Mutating a nanobody against a bacterial GNAT family N-acetyltransferase

The starting design is a 123-residue nanobody: QVQLQESGGGLVQAGSSLRLACAATGSIDSPDAMGWYRQAPGKQRGMVAIIYLVGVTDYADSVKGRFTISRDNAKNTVYLQMNSLKPEDTATYYCHAKYGGGLYGRRPPTDYWGQGTQVTVSS

Its target is a bacterial GNAT family N-acetyltransferase: MSAPDKSTWLSVDGDRLVGFAQLRWGAAPRCVPASSPGEIQRLYVVADWHGRGVAHELMNTCIDDLKRRGSDVVWLGVWERNPRAIAFYRKFGFVEVGEHVFPLGRDPQRDIVMMRALTR

Predicted starting complex, target first:
Amino acid sequence: MSAPDKSTWLSVDGDRLVGFAQLRWGAAPRCVPASSPGEIQRLYVVADWHGRGVAHELMNTCIDDLKRRGSDVVWLGVWERNPRAIAFYRKFGFVEVGEHVFPLGRDPQRDIVMMRALTR
Amino acid sequence: QVQLQESGGGLVQAGSSLRLACAATGSIDSPDAMGWYRQAPGKQRGMVAIIYLVGVTDYADSVKGRFTISRDNAKNTVYLQMNSLKPEDTATYYCHAKYGGGLYGRRPPTDYWGQGTQVTVSS
């Protein structure tokens, strides 16, 4: 039986959700050279909890899960005009390796592809 | 462009039920969170209920056990089932959708609001 191709992690305060992350195992963009890539598909923190360490906790949990599952690289897309998120990912060792442009009506939006090696 | 259209408001007696609906149009992607907020005259707009893409819900204490939020991802529609209505539930109810994964998302972080639907509960 193969491992699931997605994982969901929740951060809670008591019974209340304060953030979540979603991981996906599948094909990576060509700019991500990897044998067994894993993706952080979503990293969400409830607004009242911004700046309180929730994103850091979720990221560490994601990295641990990716390593446990045998991923050699983690990658993600992040909106180019989201400097706080880009700075956050850089602190975790992610580097920019490419881009992908998404149309948004007549206003094309550019995502930056970032990756980090996962070595023991 | 994302647009939110509320429906289902009205005038009802205390103890009655109403079901609000909010359809999101103009986007292929599902929002990270959808919810309902309400504002009575002279009050600030307050959270009533939120449902996250992962299916987790949260409620204001004043409505727990009486209100239920649900989401139909195929129709990009959120519903608020309001049971055991009280006069203090009287307010304009606004649909809210959050796209962009909050602070760390891959899309532009964007909040959308509906124009509101009136709920009036008489004693």

All structures and binding changes here come from computation on predicted interfaces, not from measurement. Numbering runs sequentially along each chain rather than by an antibody scheme, and residues are the binder's unless marked as the target's.

All three binding loops meet the target. In CDR1, D32 forms a salt bridge with target R42. In CDR2, Y52 lies across target L17, F20, Y44 and V46, while D58 pairs with target R16. CDR3 sets Y104 among target L43, V45, A55, A85 and F88, and rests P108 and P109 on target W79. Each round mutates the working design, the best one so far.

1. Would the L103A+R107G variant be preferred over the starting design? Prediction: Yes, it binds better. In CDR3, A103 gives up leucine's contact with target R84 but still touches target H50 and keeps the backbone hydrogen bond to target N82. R107 only grazes target W79 and L104, whereas G107 makes a backbone hydrogen bond to target D111. Shedding bulk may help the loop settle, though neither mutation is tested alone. Both enter the working design.

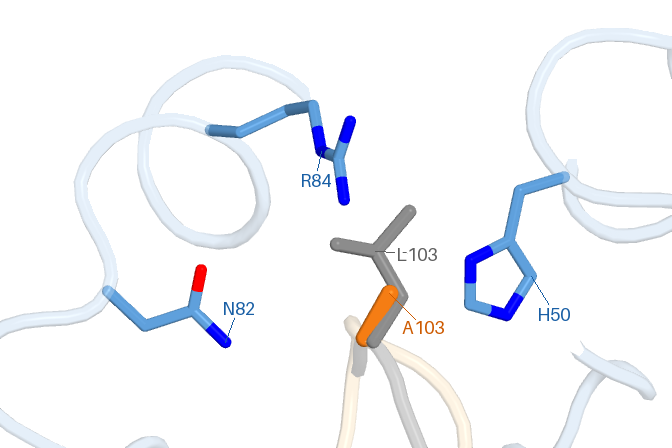
L103A beside target H50, N82 and R84, with the old side chain gray, the new one orange and target residues blue. In every panel, a dashed line is a polar contact in that particular model; the discussion ignores those that don't recur across predictions.

2. Does the L53I variant gain or lose affinity? Prediction: It gains affinity. At this CDR2 position, leucine touches target R42, and isoleucine adds target F20. Neighboring V54 also picks up target Q22. Branching closer to the backbone probably fits this stretch of target sheet better. L53I is carried forward.

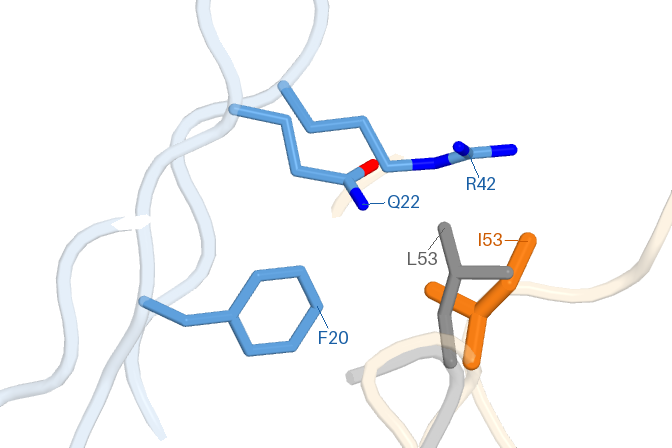
L53I with target F20, Q22 and R42.

3. How does R106T compare with the working design in affinity? Prediction: It matches it closely. R106 in CDR3 forms salt bridges with target E39 and D111 and a hydrogen bond to target H100, while threonine retains only the contact with target G77. Removing a positive charge near target R24 may offset those losses. R106 stays.

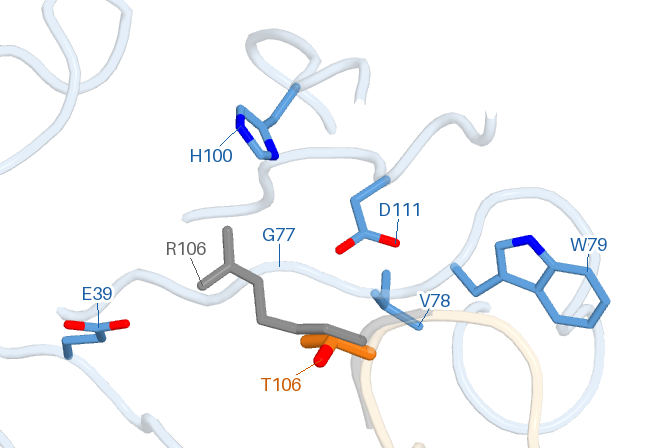
R106T with target E39, G77, H100 and D111.

4. What is the binding verdict on D32N+Y104M? Prediction: Indifferent, with no real change. N32 replaces the salt bridge to target R42 with a hydrogen bond and still leans on target Y44. M104 loses target V45 but keeps tyrosine's other hydrophobic partners. Each seems to preserve much of the original role, and neither is adopted.

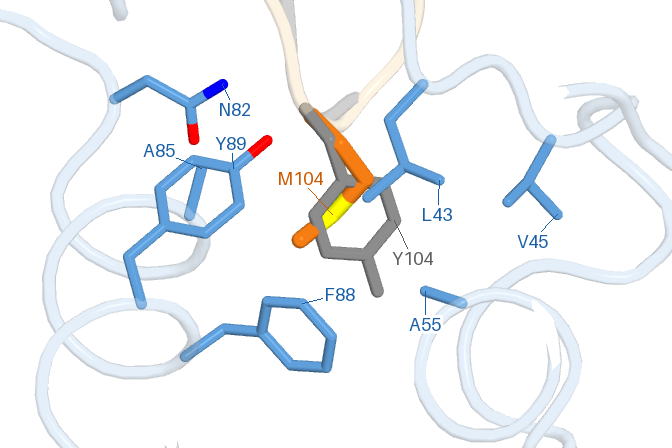
Y104M among target L43, V45, A55, A85 and F88.

5. Is Y104F going to bind the target worse? Prediction: No, about equally. Phenylalanine meets the same hydrophobic residues as tyrosine and keeps the backbone hydrogen bond to target Y89. This suggests that the hydroxyl adds little in this nonpolar pocket. The working design keeps Y104.

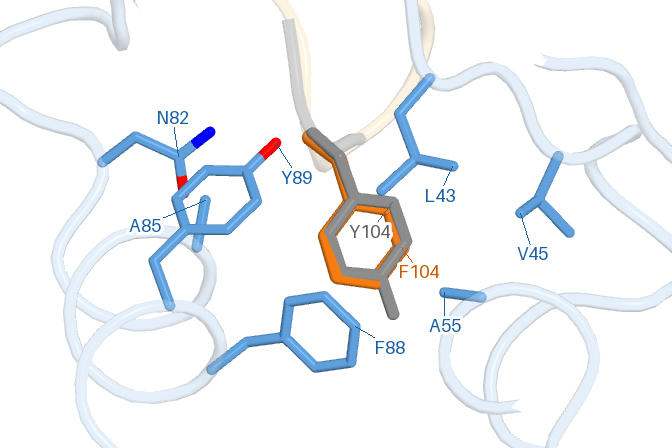
Y104F among target L43, V45, A55, A85, F88 and Y89.

6. Is the nanobody a worse binder after I53L+Y104F? Prediction: Yes, it binds worse. F104 again preserves the pocket contacts, but L53 loses target F20 and touches only target R42. Since Y104F alone is neutral, the loss points to I53L, in agreement with round 2. The pair is dropped.

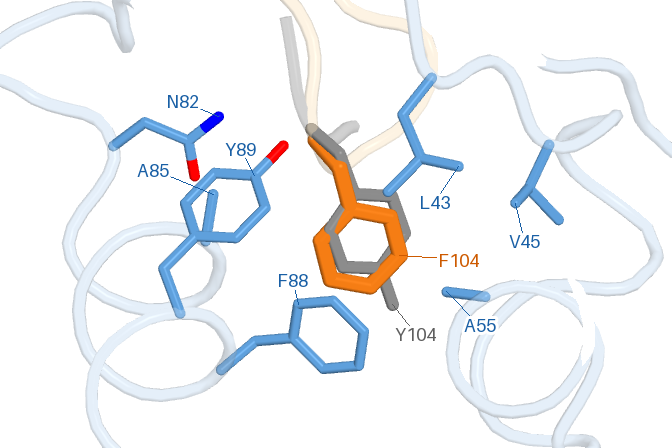
Y104F with target L43, V45, A55, A85 and F88.

7. Would V56S+P108L be preferred over the working design? Prediction: No; neither design binds better. In CDR2, the smaller S56 keeps target L17 but lets go of target L10. In CDR3, L108 stays against target W79 and trades packing with target Q109 for a backbone hydrogen bond, while R106 slips off target G77. These exchanges may balance out. Nothing is carried forward.

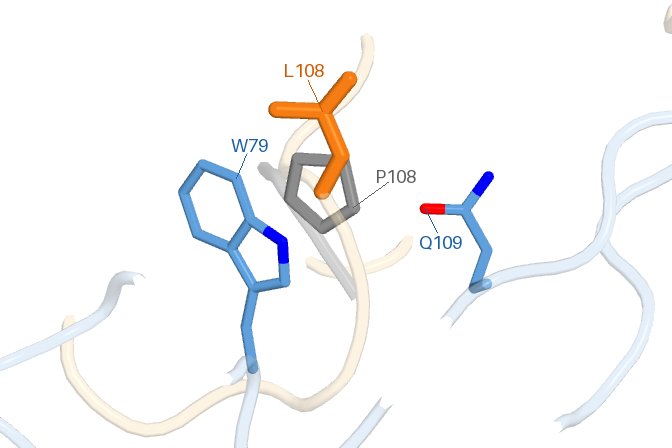
P108L beside target W79 and Q109.

8. Does Y52L gain or lose affinity? Prediction: It loses a great deal. The tyrosine spans target L17, F20 and Y44, whereas leucine merely brushes target L17. The D58 salt bridge to target R16 and the K98 contact with target Y44 also disappear. A broad aromatic ring seems necessary to cover this patch and hold nearby contacts in place. Y52 stays.

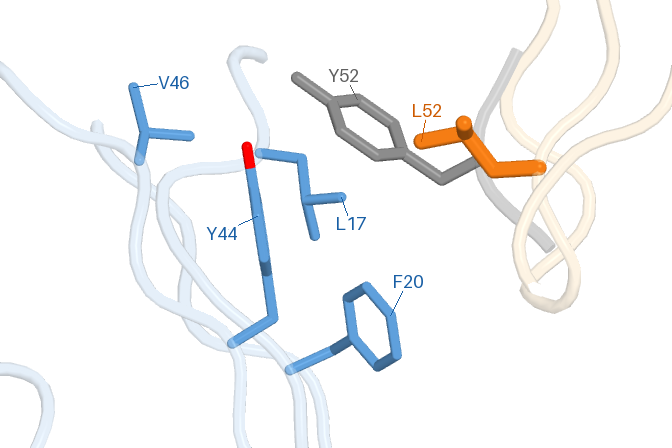
Y52L with target L17, F20, Y44 and V46.

9. How does K98I+Y104T compare with the working design in affinity? Prediction: It falls short. In CDR3, K98 rests on target Y44, which isoleucine hardly reaches. T104 contacts target R42 and L43, adding a backbone hydrogen bond with the latter, but loses target V45, A55, A85 and F88. An underfilled pocket is a plausible cost, although the two mutations cannot be separated. Both are discarded.

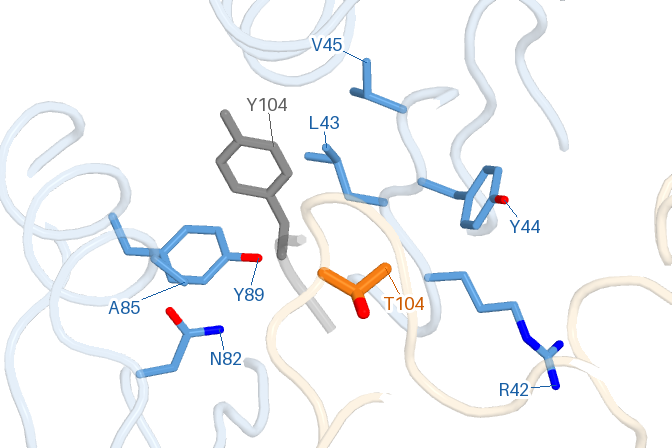
Y104T with target R42, L43, V45, A85 and Y89.

10. What is the binding verdict on T57A+A103G? Prediction: Favorable, with stronger binding. Position 57 in CDR2 has no lasting target contact before or after. G103 loses alanine's contact with target H50 but keeps the backbone hydrogen bond to target N82, and R106 gains packing against target D111. The contacts do not clearly explain the gain, though glycine may ease the loop's shape. Both mutations join the working design.

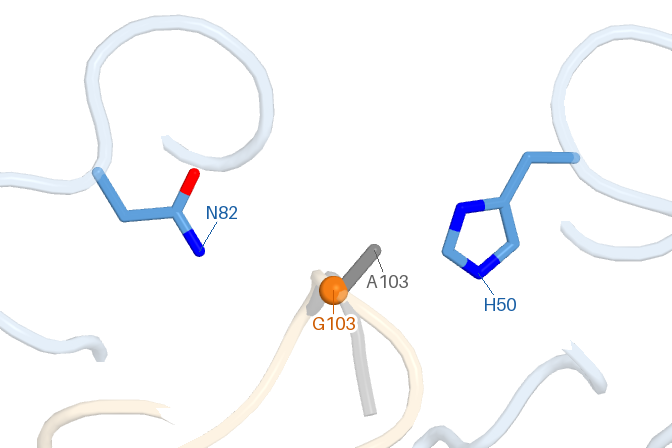
A103G beside target H50 and N82.

11. Is R106F going to bind the target worse? Prediction: Yes, worse. Phenylalanine keeps contact with target D111 but loses target G77 and the salt bridge to target E39. Threonine also loses that bridge in round 3 without penalty, so charge alone is an unlikely explanation. A rigid, bulky ring may simply fit this polar site poorly. R106 is retained.

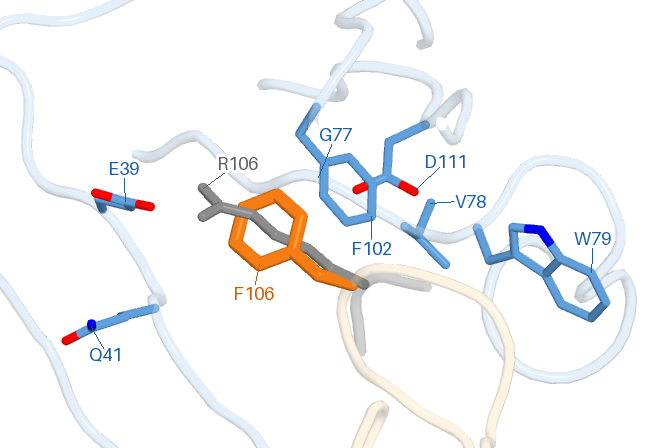
R106F with target E39, G77 and D111.

12. Is the nanobody a worse binder after P108S+Y112N? Prediction: Yes, it binds worse. P108 lies against target W79, L104 and Q109; serine keeps the first, loses the second and hydrogen bonds to the third. Further along CDR3, N112 loses tyrosine's faint contact with target L104. Reduced nonpolar contact or a looser loop could be responsible, and neither mutation is isolated. Both are dropped.

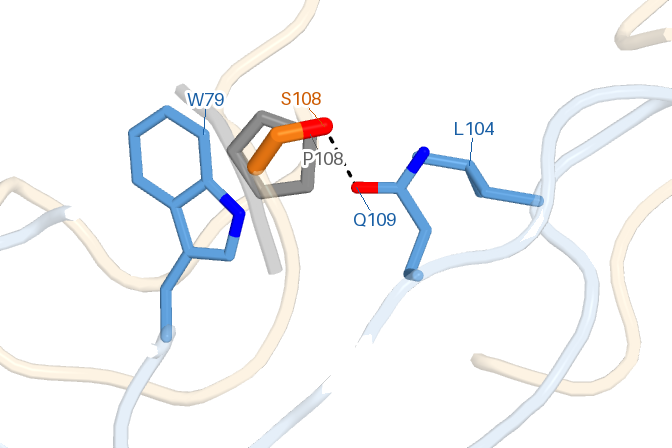
P108S with target W79, L104 and Q109.

13. Would G103I be preferred over the working design? Prediction: No, the working design binds better. Isoleucine adds contacts with target H50 and R84, but its neighbors lose theirs. Gone are the backbone hydrogen bonds from G102 to target H50 and from G105 to target W79, along with the R106 salt bridge to target E39. Bulk here appears to displace the loop, consistent with rounds 1 and 10. G103 stays.

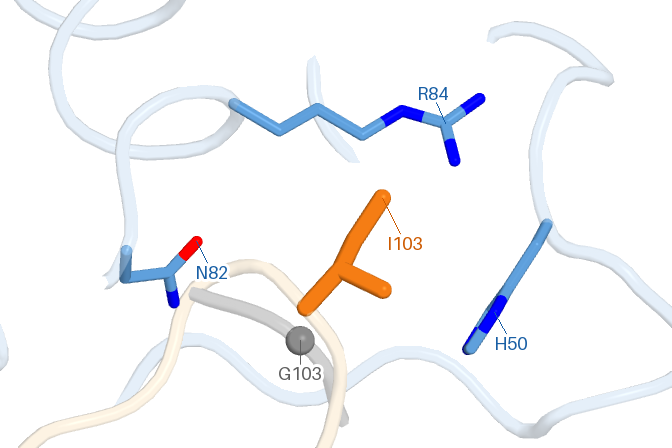
G103I beside target H50, N82 and R84.

14. Does I28S+A33V gain or lose affinity? Prediction: It gains affinity. Neither original CDR1 residue holds a steady target contact, and nor does S28. V33, however, reaches target Y44, and D29 forms a new salt bridge with target R42. Added packing and a shifted loop may both help, so the credit belongs to the pair. Both are carried forward.

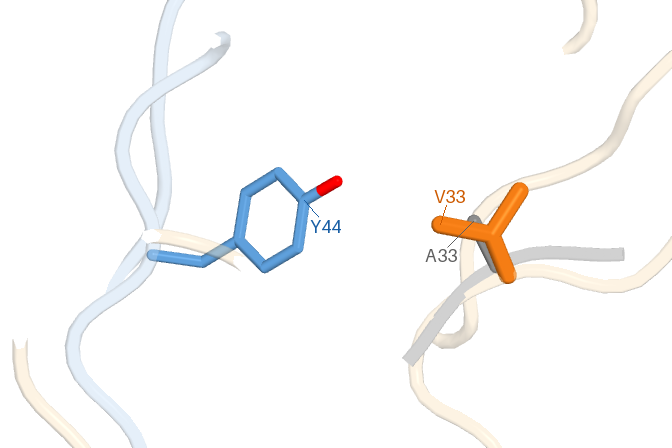
A33V beside target Y44.

15. How does D58S+G107P compare with the working design in affinity? Prediction: It falls far short. S58 loses the salt bridge to target R16. P107 touches target W79 but loses glycine's backbone hydrogen bond to target D111, while R106, P108 and P109 each shed a contact. Proline has no backbone NH and restricts the chain, so it may distort CDR3, but either mutation could contribute. Neither is kept.

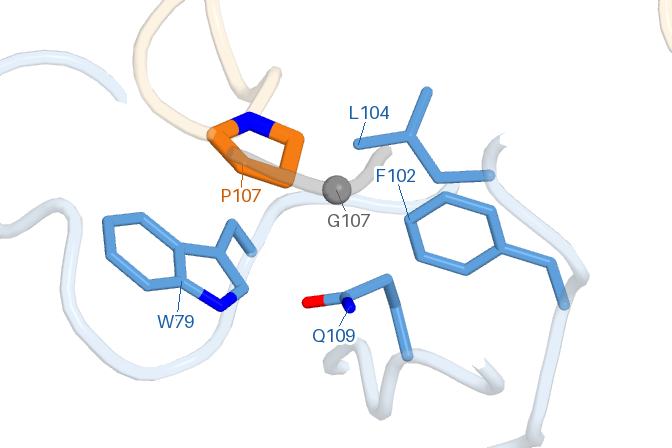
G107P with target W79, F102, L104 and Q109, the old binder laid onto the new pose.

16. What is the binding verdict on D32G+V33L? Prediction: Unfavorable, with weaker binding. G32 gives up both the salt bridge to target R42 and the contact with target Y44. L33, though larger than valine, scarcely meets that tyrosine. Together they probably loosen the grip of CDR1, and the working design is unchanged.

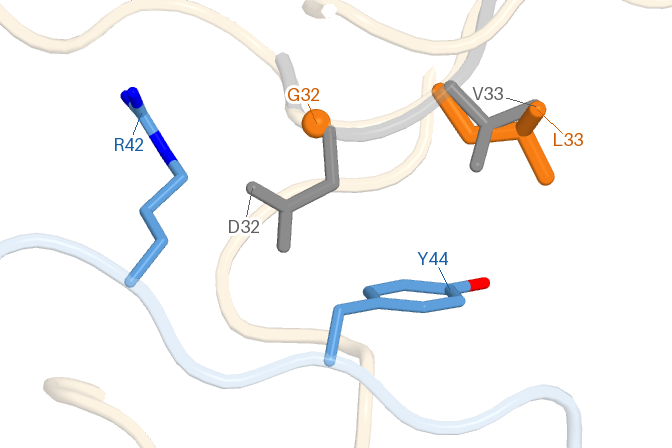
D32G+V33L with target R42 and Y44.

The best design is the one from round 14, carrying I28S+A33V+L53I+T57A+L103G+R107G. It is predicted to bind far better than the start, and its interface is modelled with confidence.

Its sequence is: QVQLQESGGGLVQAGSSLRLACAATGSSDSPDVMGWYRQAPGKQRGMVAIIYIVGVADYADSVKGRFTISRDNAKNTVYLQMNSLKPEDTATYYCHAKYGGGGYGRGPPTDYWGQGTQVTVSS

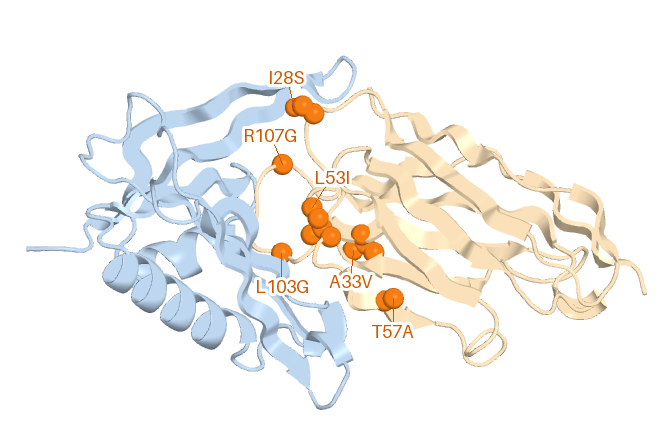
The final complex, with the target pale blue, the binder pale orange and side chains that differ from the start as orange spheres.

Against this target, the predictions favor an aromatic Y52 over target L17, F20 and Y44, supported by the beta-branched I53. Position 104 suits a large hydrophobic side chain, with tyrosine, phenylalanine and, in a paired change, methionine faring alike. On evidence from paired mutations, the predictions also favor valine at 33, aspartate or asparagine at 32 facing target R42, and aspartate at 58 facing target R16.

In CDR3, the favored designs have glycine at 103 and 107, where the backbone makes the hydrogen bonds, and proline or leucine at 108 against target W79. Position 106 accepts arginine or threonine. The predictions argue against leucine at 52 or 53, bulk at 103 and phenylalanine at 106. Less certainly, because they appear only in pairs, they also disfavor glycine at 32, a small polar residue at 104 or 108, and proline at 107.